A binder for this site had to reconcile two kinds of chemistry: glutamate-rich loops and helices, whose charges are costly to remove from water, and hydrophobic side chains lying close beside them. The site belonged to a DUF5678 domain-containing protein from Candidatus Dojkabacteria, and the sequence used may represent just one domain.

Target sequence: MYHAIILENSLTDPDSFLEEYVPFAIKHLTDSGWIVQGVEVKDSEIDAFTAALQEQMQQGPWYNHMYNESGELTIVFKDRIYRVETPDDIMPVWEYAKELNIPEEQLQFEPASFEEEEEFFTNGSAD

Starting nanobody (VHH) sequence: EVQLVESGGGLVQPGGSLRLSCAASGRGVSGLGYGWFRQAPGQEREFVALITKSGSYTDYSDSAKGRFTISRDNAKNTVYLQMNSLKPEDTGVYFCAAGFPGFYEYEYWGQGTQVTVSS

Predicted starting complex, target first:
């Protein structure tokens, strides 16, 4: 089972793309007003999901990511997909993100645990 | 709730050094990634340095590289910014920020500590 963390604002038509999925959480980011959804994707479906996600992404400085319980991390940009299995795999991702002018404050690409994602989705709403 | 408190700012001459501290308290603070940002009057807040949740990676703005070092002490839930070879253009309010890995923005911010580099 993968958890995909999807920034709605990165997609050309998020409502159409996401209608097949029941999000386990939705969060409105305070500073940007962006909307983030968490969705579960079966292991058997993850490759097709990733390809469809990338196709629906806008050109520009956008990314989405997904991970499983083992901490395997996939980062999806419109024109590239990176799979991060070890800490050394992250540096090419940072280099590419910087070429897209993604702000450095967004470059914390490490696998989240499912426990950590729960904290993310519950904290911002309380304030 | 997560709270971040910066300290260590002050007045220093060009070429001097300062060490900023960010004390984090609250549930889950060891699982956060941290960054330092600064803001001079009349300017937008700018990135200075970040350190990931695991501490495996750090990154710096071009202006900070080679002069500043970010580190964390998870036993104390404290993040540091060692600033060497300070210049007048480093003057500003320095903010500590924290967020969850890969989740787009830092969610928690401190109140800031003033750093002034002047002759």
């Amino acid at each position: 089972m993968y958890h995909a963390i999807i920034l709605e604002n990165s997609l050309t038509d998020p409502d159409s793309f996401l209608e097949e999925y029941v999000p386990f959480a939705i969060k409105h980011l305070t500073d940007s007003g962006w909307i983030v959804q968490g969705v579960e994707v079966k292991d058997s479906e993850i490759d097709a999901f990733t390809a469809a996600l990338q196709e629906q992404m806008q050109q520009g400085p956008w990314y989405n990511h997904m991970y499983n319980e083992s901490g395997e991390l996939t980062i999806v940009f419109k024109d590239r997909i990176y799979r991060v299995e070890t800490p050394d795999d992250i540096m090419p991702v940072w280099e590419y993100a910087k070429e897209l002018n993604i702000p450095e404050e967004q470059l914390q690409f490490e696998p989240a645990s499912f426990e950590e994602e729960e904290e993310f989705f519950t904290n911002g709403s309380a304030d | 709730e997560v709270q971040l408190v910066e300290s260590g700012g002050g007045l220093v001459q060009p070429g001097g050094s300062l060490r900023l501290s960010c004390a984090a308290s609250g549930r889950g603070v060891s699982g956060l990634g941290y960054g330092w940002f600064r803001q001079a009057p009349g300017q937008e807040r700018e990135f200075v340095a970040l350190i990931t949740k695991s501490g495996s990676y750090t990154d710096y703005s071009d202006s900070a590289k080679g002069r500043f070092t970010i580190s964390r002490d998870n036993a104390k839930n404290t993040v540091y910014l060692q600033m060497n070879s300070l210049k007048p253009e480093d003057t500003g309010v320095y903010f500590c920020a924290a967020g969850f890995p890969g989740f787009y923005e830092y969610e928690y911010w401190g109140q800031g500590t003033q750093v002034t580099v002047s002759s």

Residues were numbered sequentially along each chain, without an antibody numbering scheme. All complexes were modeled, and every binding outcome was a prediction drawn from them, not a measurement. Each mutant of the nanobody was compared with the template, the best design up to that point.

The first mutation was K53N, in CDR2. The binder's Lys53 had formed a salt bridge with the target's Glu116 and hydrogen bonds with Glu110 and the Pro111 backbone. Predicted affinity was far lower, and the mutant could not be placed reliably. Asparagine, short and neutral, probably could not replace a lysine reaching toward an acidic helix.

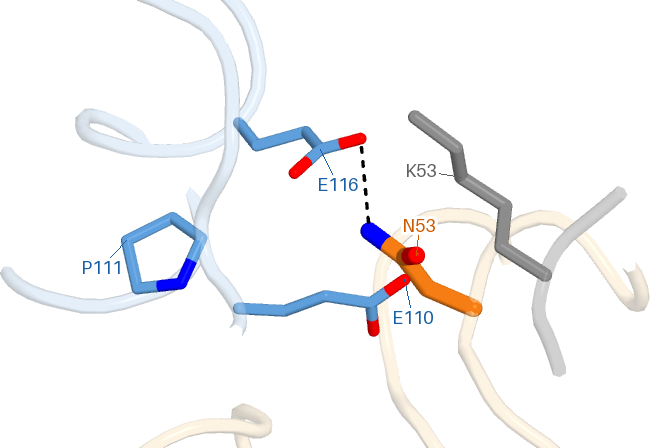
K53N near target Glu110, Pro111 and Glu116, with the old side chain gray, the new one orange and target residues blue. Only one of the repeated predictions is pictured each time, with dashes for its possible hydrogen bonds; only those that persist from model to model count as bonds in the text.

G28T in CDR1 was paired with G102N in CDR3. Gly28 had made no lasting contact, while Gly102 had shared a main-chain hydrogen bond with the target's Gln108. This mutant was expected to be a much weaker binder, and its orientation was uncertain. Either loop may have been disturbed, or the polar asparagine may have suited its surroundings poorly.

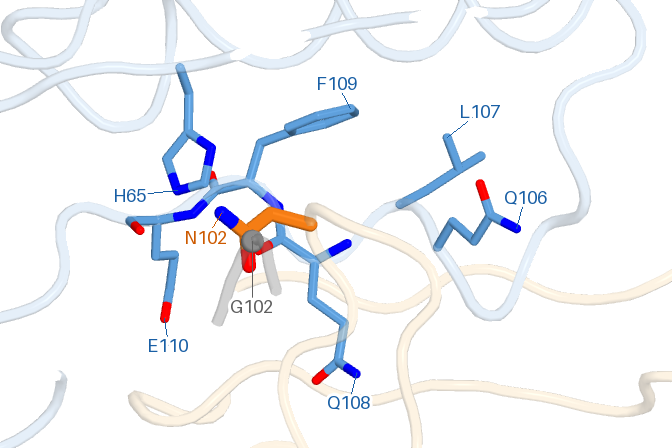
G102N laid onto the template's pose, near target His65 and the stretch from Gln106 to Glu110.

S54K altered a CDR2 serine that had hydrogen-bonded to the target's Glu110 through both backbone and side chain. The change was computed to be highly unfavorable, leaving no dependable model of the complex. Although lysine complements glutamate in charge, this position seemed to need a small donor at close range.

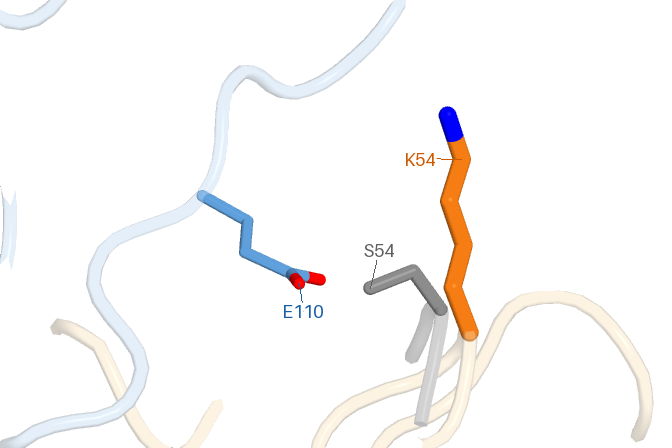
S54K superimposed on the template's pose, beside target Glu110.

Y57F removed the hydroxyl from a CDR2 ring that had rested against Met91 and Trp94 on a target helix. The mutant was predicted to bind more tightly and became the template. Phe57 kept both contacts, although the framework's Phe37 lost touch with target Glu105. The hydroxyl had shown no hydrogen bond to the target, so removing it plausibly made this hydrophobic patch cheaper to bury.

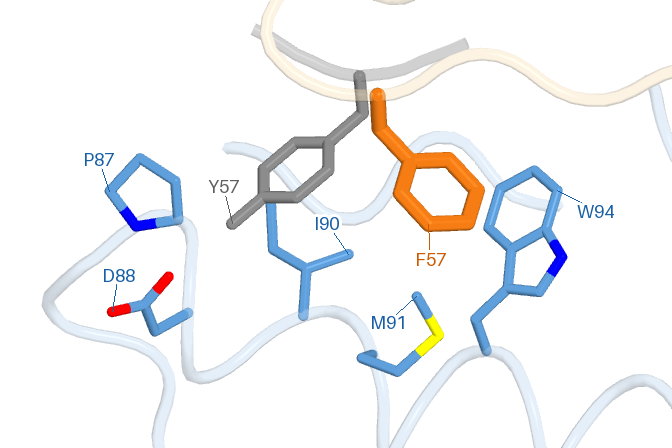
Y57F with target Pro87, Asp88, Ile90, Met91 and Trp94.

T52Y and F57L were then combined in CDR2. Thr52 had touched and hydrogen-bonded to the target's Glu110, and Phe57 had covered Met91 and Trp94. The pair ranked far lower in the predictions, with no convincing binding geometry. Tyrosine may have crowded Glu110, or leucine may have covered the helix less well than a ring.

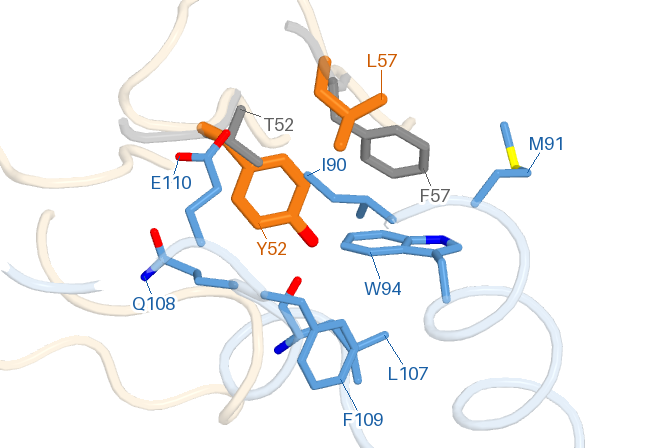
T52Y and F57L laid onto the template's pose, near target Met91, Trp94 and Glu110.

G99M and G102L gave side chains to two CDR3 glycines. Both had made backbone hydrogen bonds to the target's Gln108, and Gly102 another to His65. Predicted affinity was higher, and both mutations entered the template. Met99 lay against Gln108. Leu102 kept its main-chain bond to Gln108, made one to Tyr63, and nestled among the target's Tyr63, His65, Leu73, Ile75 and Phe109. Filling this largely hydrophobic pocket was a likely source of the gain, and would fit the poor result with the similarly sized but polar asparagine, though neither mutation was tested alone.

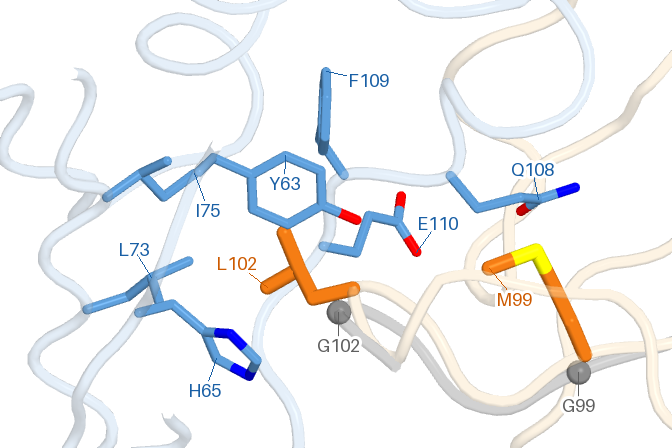
G99M and G102L among target Tyr63, His65, Leu73, Ile75, Gln108 and Phe109.

L50V shortened a CDR2 residue that had leaned on the target's Glu105 and Leu107. Predicted affinity was essentially unchanged, and the template kept leucine. Val50 only grazed target Glu104, Glu105 and Gln108, which suggested that close packing here contributed little.

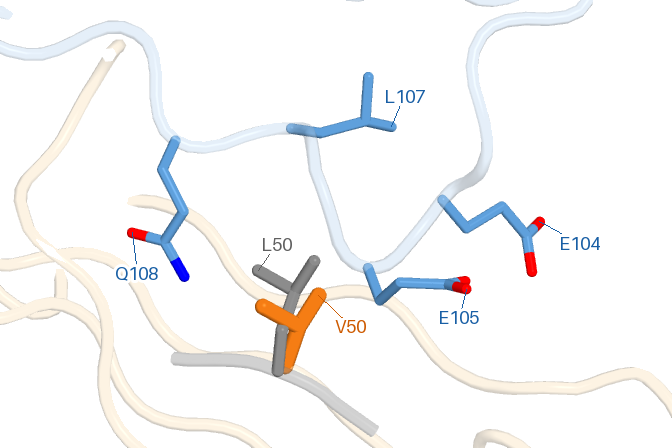
L50V beside target Glu104, Glu105, Leu107 and Gln108.

F103V and Y108S replaced two CDR3 aromatics. Phe103 had contacted the target's Ile5, His65, Glu117 and Phe120, while Tyr108 had touched and hydrogen-bonded to Asn123. The mutant was predicted to bind far more weakly and found no well-defined position. Shrinking both rings presumably gave up too much buried surface.

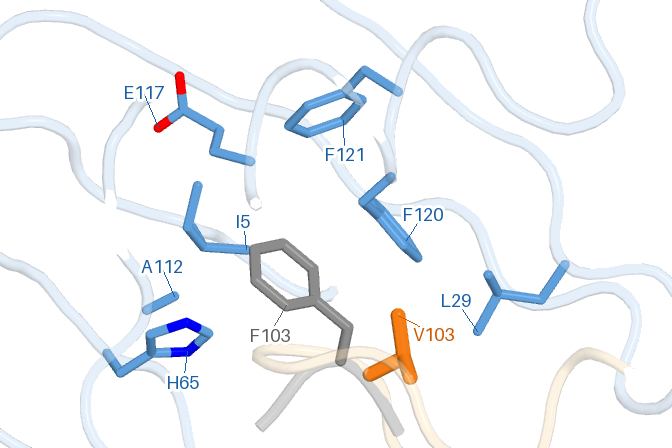
F103V overlaid on the template's pose, near target Ile5, His65, Glu117 and Phe120.

Also in CDR3, F100I was joined with E107K. Phe100 had lain against the target's Glu119 and Phe120. The binder's Glu107 had formed a salt bridge with target Lys27 and also contacted Phe120 and Asn123. The combination was computed to be strongly unfavorable, and no trustworthy complex emerged. Placing a lysine opposite Lys27 could have turned attraction into repulsion, but the lost ring may have mattered too.

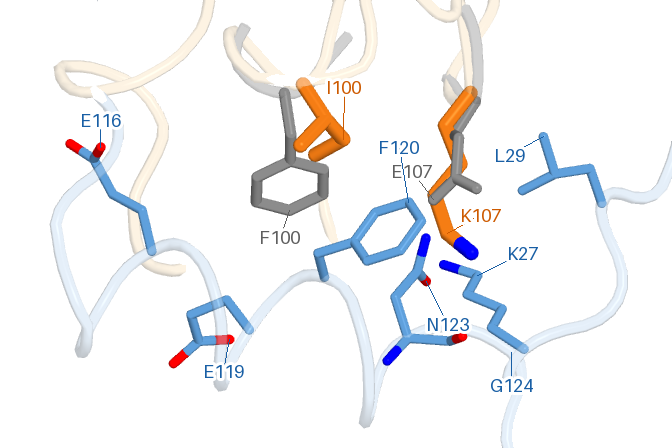
F100I and E107K laid onto the template's pose, near target Lys27, Glu119, Phe120 and Asn123.

G31R and Y34F both fell in CDR1. Gly31 had only brushed the target's Glu116, and Tyr34 had bonded to Gln108 through its backbone. This mutant was expected to be a stronger binder and became the template. Arg31 formed salt bridges with target Glu115 and Glu116, while Phe34 retained the backbone bond. The binder's Arg27 also gained contacts with Thr122 and Asn123, although Thr52 lost its hydrogen bond to Glu110. Charge pairing with the acidic helix was the most evident explanation, but a contribution from Phe34 could not be excluded.

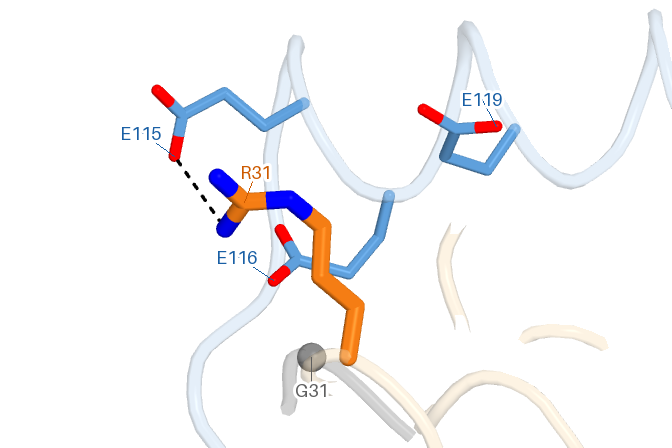
G31R facing target Glu115, Glu116 and Glu119.

G33T changed a CDR1 glycine that had made only glancing contact with the target's Gln108. The mutant was predicted to bind more weakly. Thr33 pressed against Gln108 and hydrogen-bonded to it, but the binder's Arg27 lost its contacts with Thr122 and Asn123, and Arg31 shifted toward Glu119. The new bond may have come at the cost of a displaced loop.

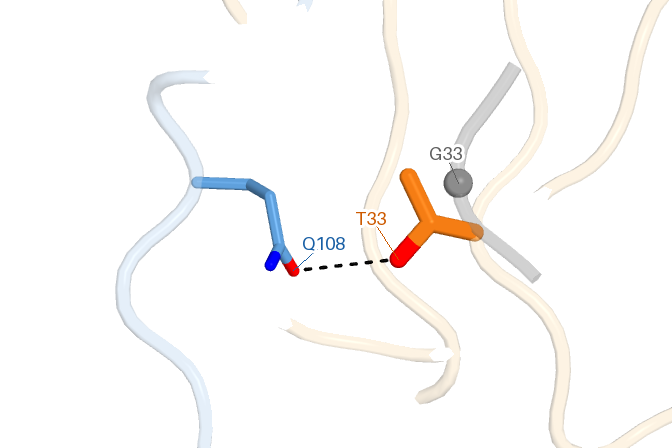
G33T next to target Gln108.

K53N was tried again, now with G28N. Gly28 had scarcely reached the target's Glu119, whereas Lys53 had engaged Glu110, Pro111 and Glu116. Predicted affinity fell steeply. Asn28 gained a hydrogen bond to Glu119, but Asn53 merely touched Glu110, without the lysine's salt bridge or hydrogen bonds. Since K53N alone had also fared badly, it was the likelier cause.

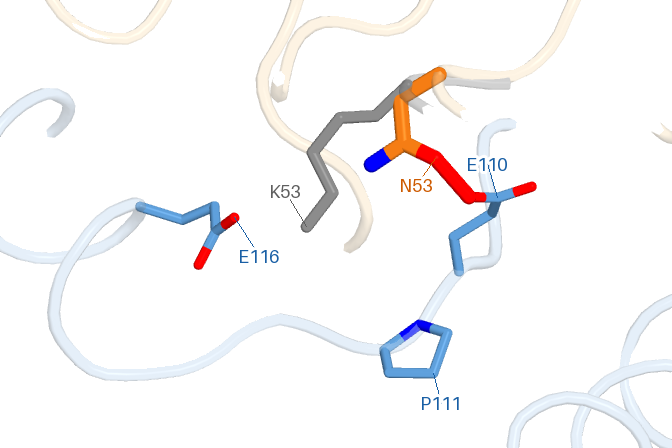
K53N with target Glu110, Pro111 and Glu116.

M99Y and F100N changed neighbors in CDR3. Met99 had rested on the target's Gln106 and Gln108, and Phe100 on Glu119 and Phe120. The mutant ranked much lower in predicted affinity, and its placement remained unresolved. Tyrosine may have been too bulky, or asparagine a poor partner for Phe120. Both replacements of Phe100 had now accompanied large losses, though always with a second mutation.

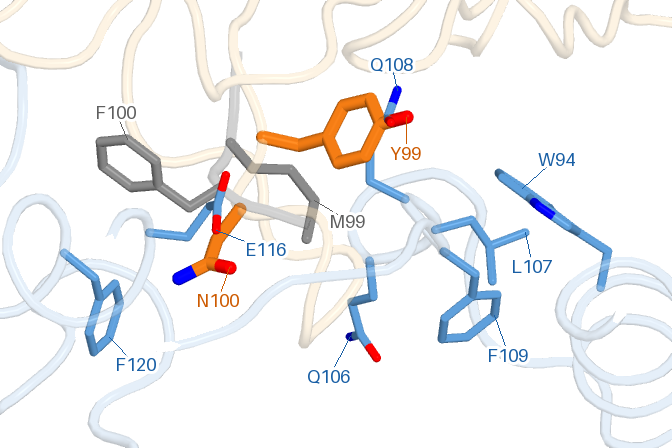
M99Y and F100N superimposed on the template's pose, near target Gln106, Gln108 and Phe120.

G33A added just a methyl group to the glycine at the edge of the target's Gln108. It was computed to be very unfavorable. Ala33 touched Gln108, but Arg31 lost its salt bridge to target Glu116, and Arg27 again let go of Thr122 and Asn123. Alanine fared worse than the larger threonine, so bulk alone was no explanation. The loop perhaps depended on a backbone shape available to glycine, with threonine's hydrogen bond offering partial compensation.

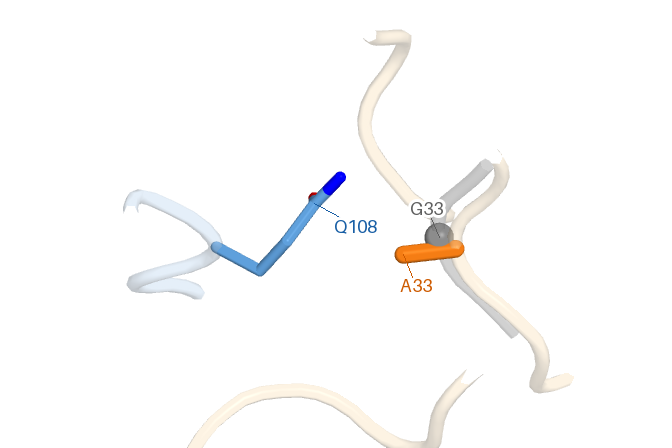
G33A next to target Gln108.

Y104W and Y106F replaced two CDR3 tyrosines. Tyr104 had sat among the target's Ile5, Leu7, Trp34, Val36 and Tyr63, hydrogen-bonding to Asn64, Tyr63 and the backbone of Ile5 and Leu7. Tyr106 had bonded to target Glu105, Leu107 and Gln108. A much weaker binder was predicted. Trp104 kept the packing and added His65, and Phe106 still touched target Glu105, but neither retained any hydrogen bond to the target. Unlike the hydroxyl of Tyr57, these had polar partners, and hydrophobic contact apparently could not replace them.

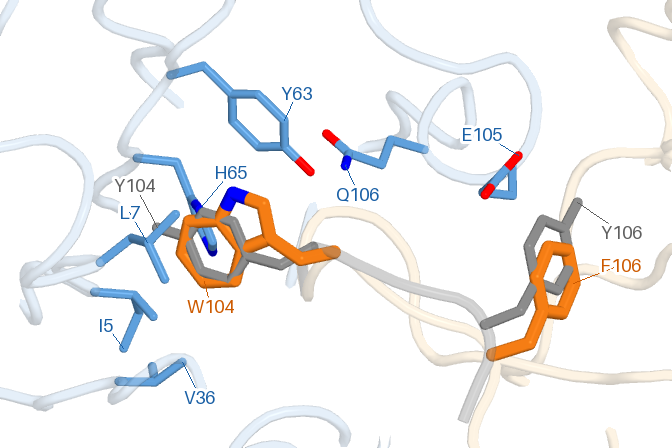
Y104W and Y106F with target Ile5, Leu7, Val36, Tyr63, His65 and Glu105.

F57R was combined with F103V. Phe57 had covered the target's Met91 and Trp94, and Phe103 had spanned Ile5, His65, Glu116, Glu117 and Phe120. The mutant was predicted to bind more weakly. Arg57 still lay against both helix residues, but Val103 reached only Phe120, and Arg31 lost its salt bridge to Glu116. The smaller footprint at position 103 was a plausible cause, though placing a charge on a hydrophobic patch may have added to it.

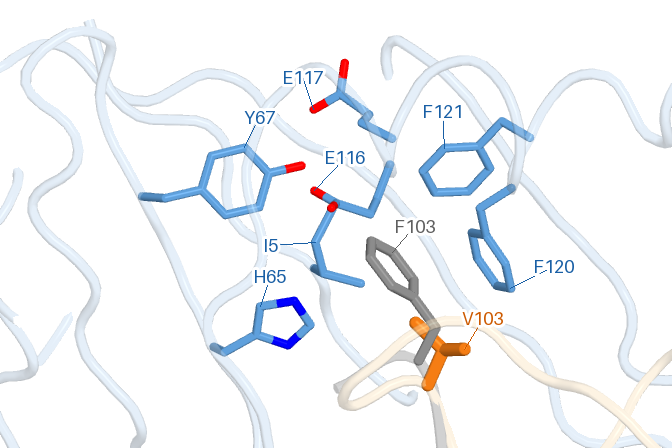
F103V near target Ile5, His65, Glu116, Glu117 and Phe120.

The best design overall carried G31R, Y34F, Y57F, G99M and G102L. Its predicted affinity was far higher than that of the starting nanobody, and its interface was modeled with confidence.

Final sequence: EVQLVESGGGLVQPGGSLRLSCAASGRGVSRLGFGWFRQAPGQEREFVALITKSGSFTDYSDSAKGRFTISRDNAKNTVYLQMNSLKPEDTGVYFCAAMFPLFYEYEYWGQGTQVTVSS

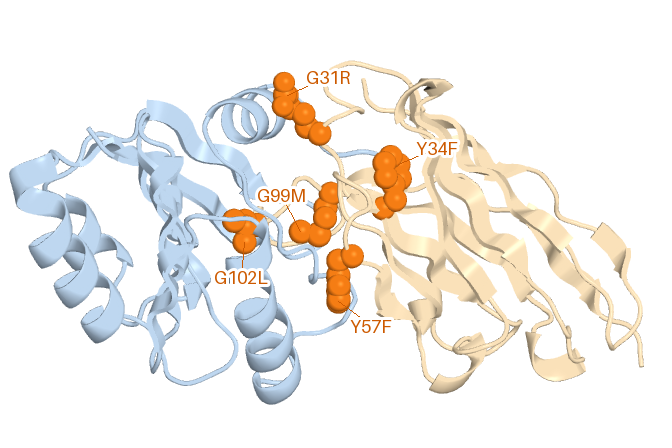
The final complex, with the target pale blue, the binder pale orange and side chains differing from the start as orange spheres.

The predictions favored a binder that matched each part of the site separately. CDR3 carried the hydrophobic center, with leucine at 102 in the pocket lined by the target's Leu73, Ile75 and Phe109, phenylalanines at 100 and 103 against Phe120, and methionine at 99 over Gln108. Tyrosines at binder positions 104 and 106 supplied both packing and hydrogen bonds, although most of these CDR3 preferences rested on paired mutations. In CDR2, the plain ring of Phe57 suited the target's Met91 and Trp94, while position 50 accepted leucine or valine.

Around this center, the models favored long cationic side chains, Arg31 and Lys53, facing the target's Glu115 and Glu116, small hydroxyl-bearing residues at 52 and 54 beside Glu110, and the binder's Glu107 opposite target Lys27. The clearest changes to avoid were shortening Lys53 to asparagine, putting lysine at 54 and adding a side chain at Gly33. Shrinking the CDR3 rings, replacing tyrosines with bonded hydroxyls and reversing the charge at 107 also appeared unfavorable.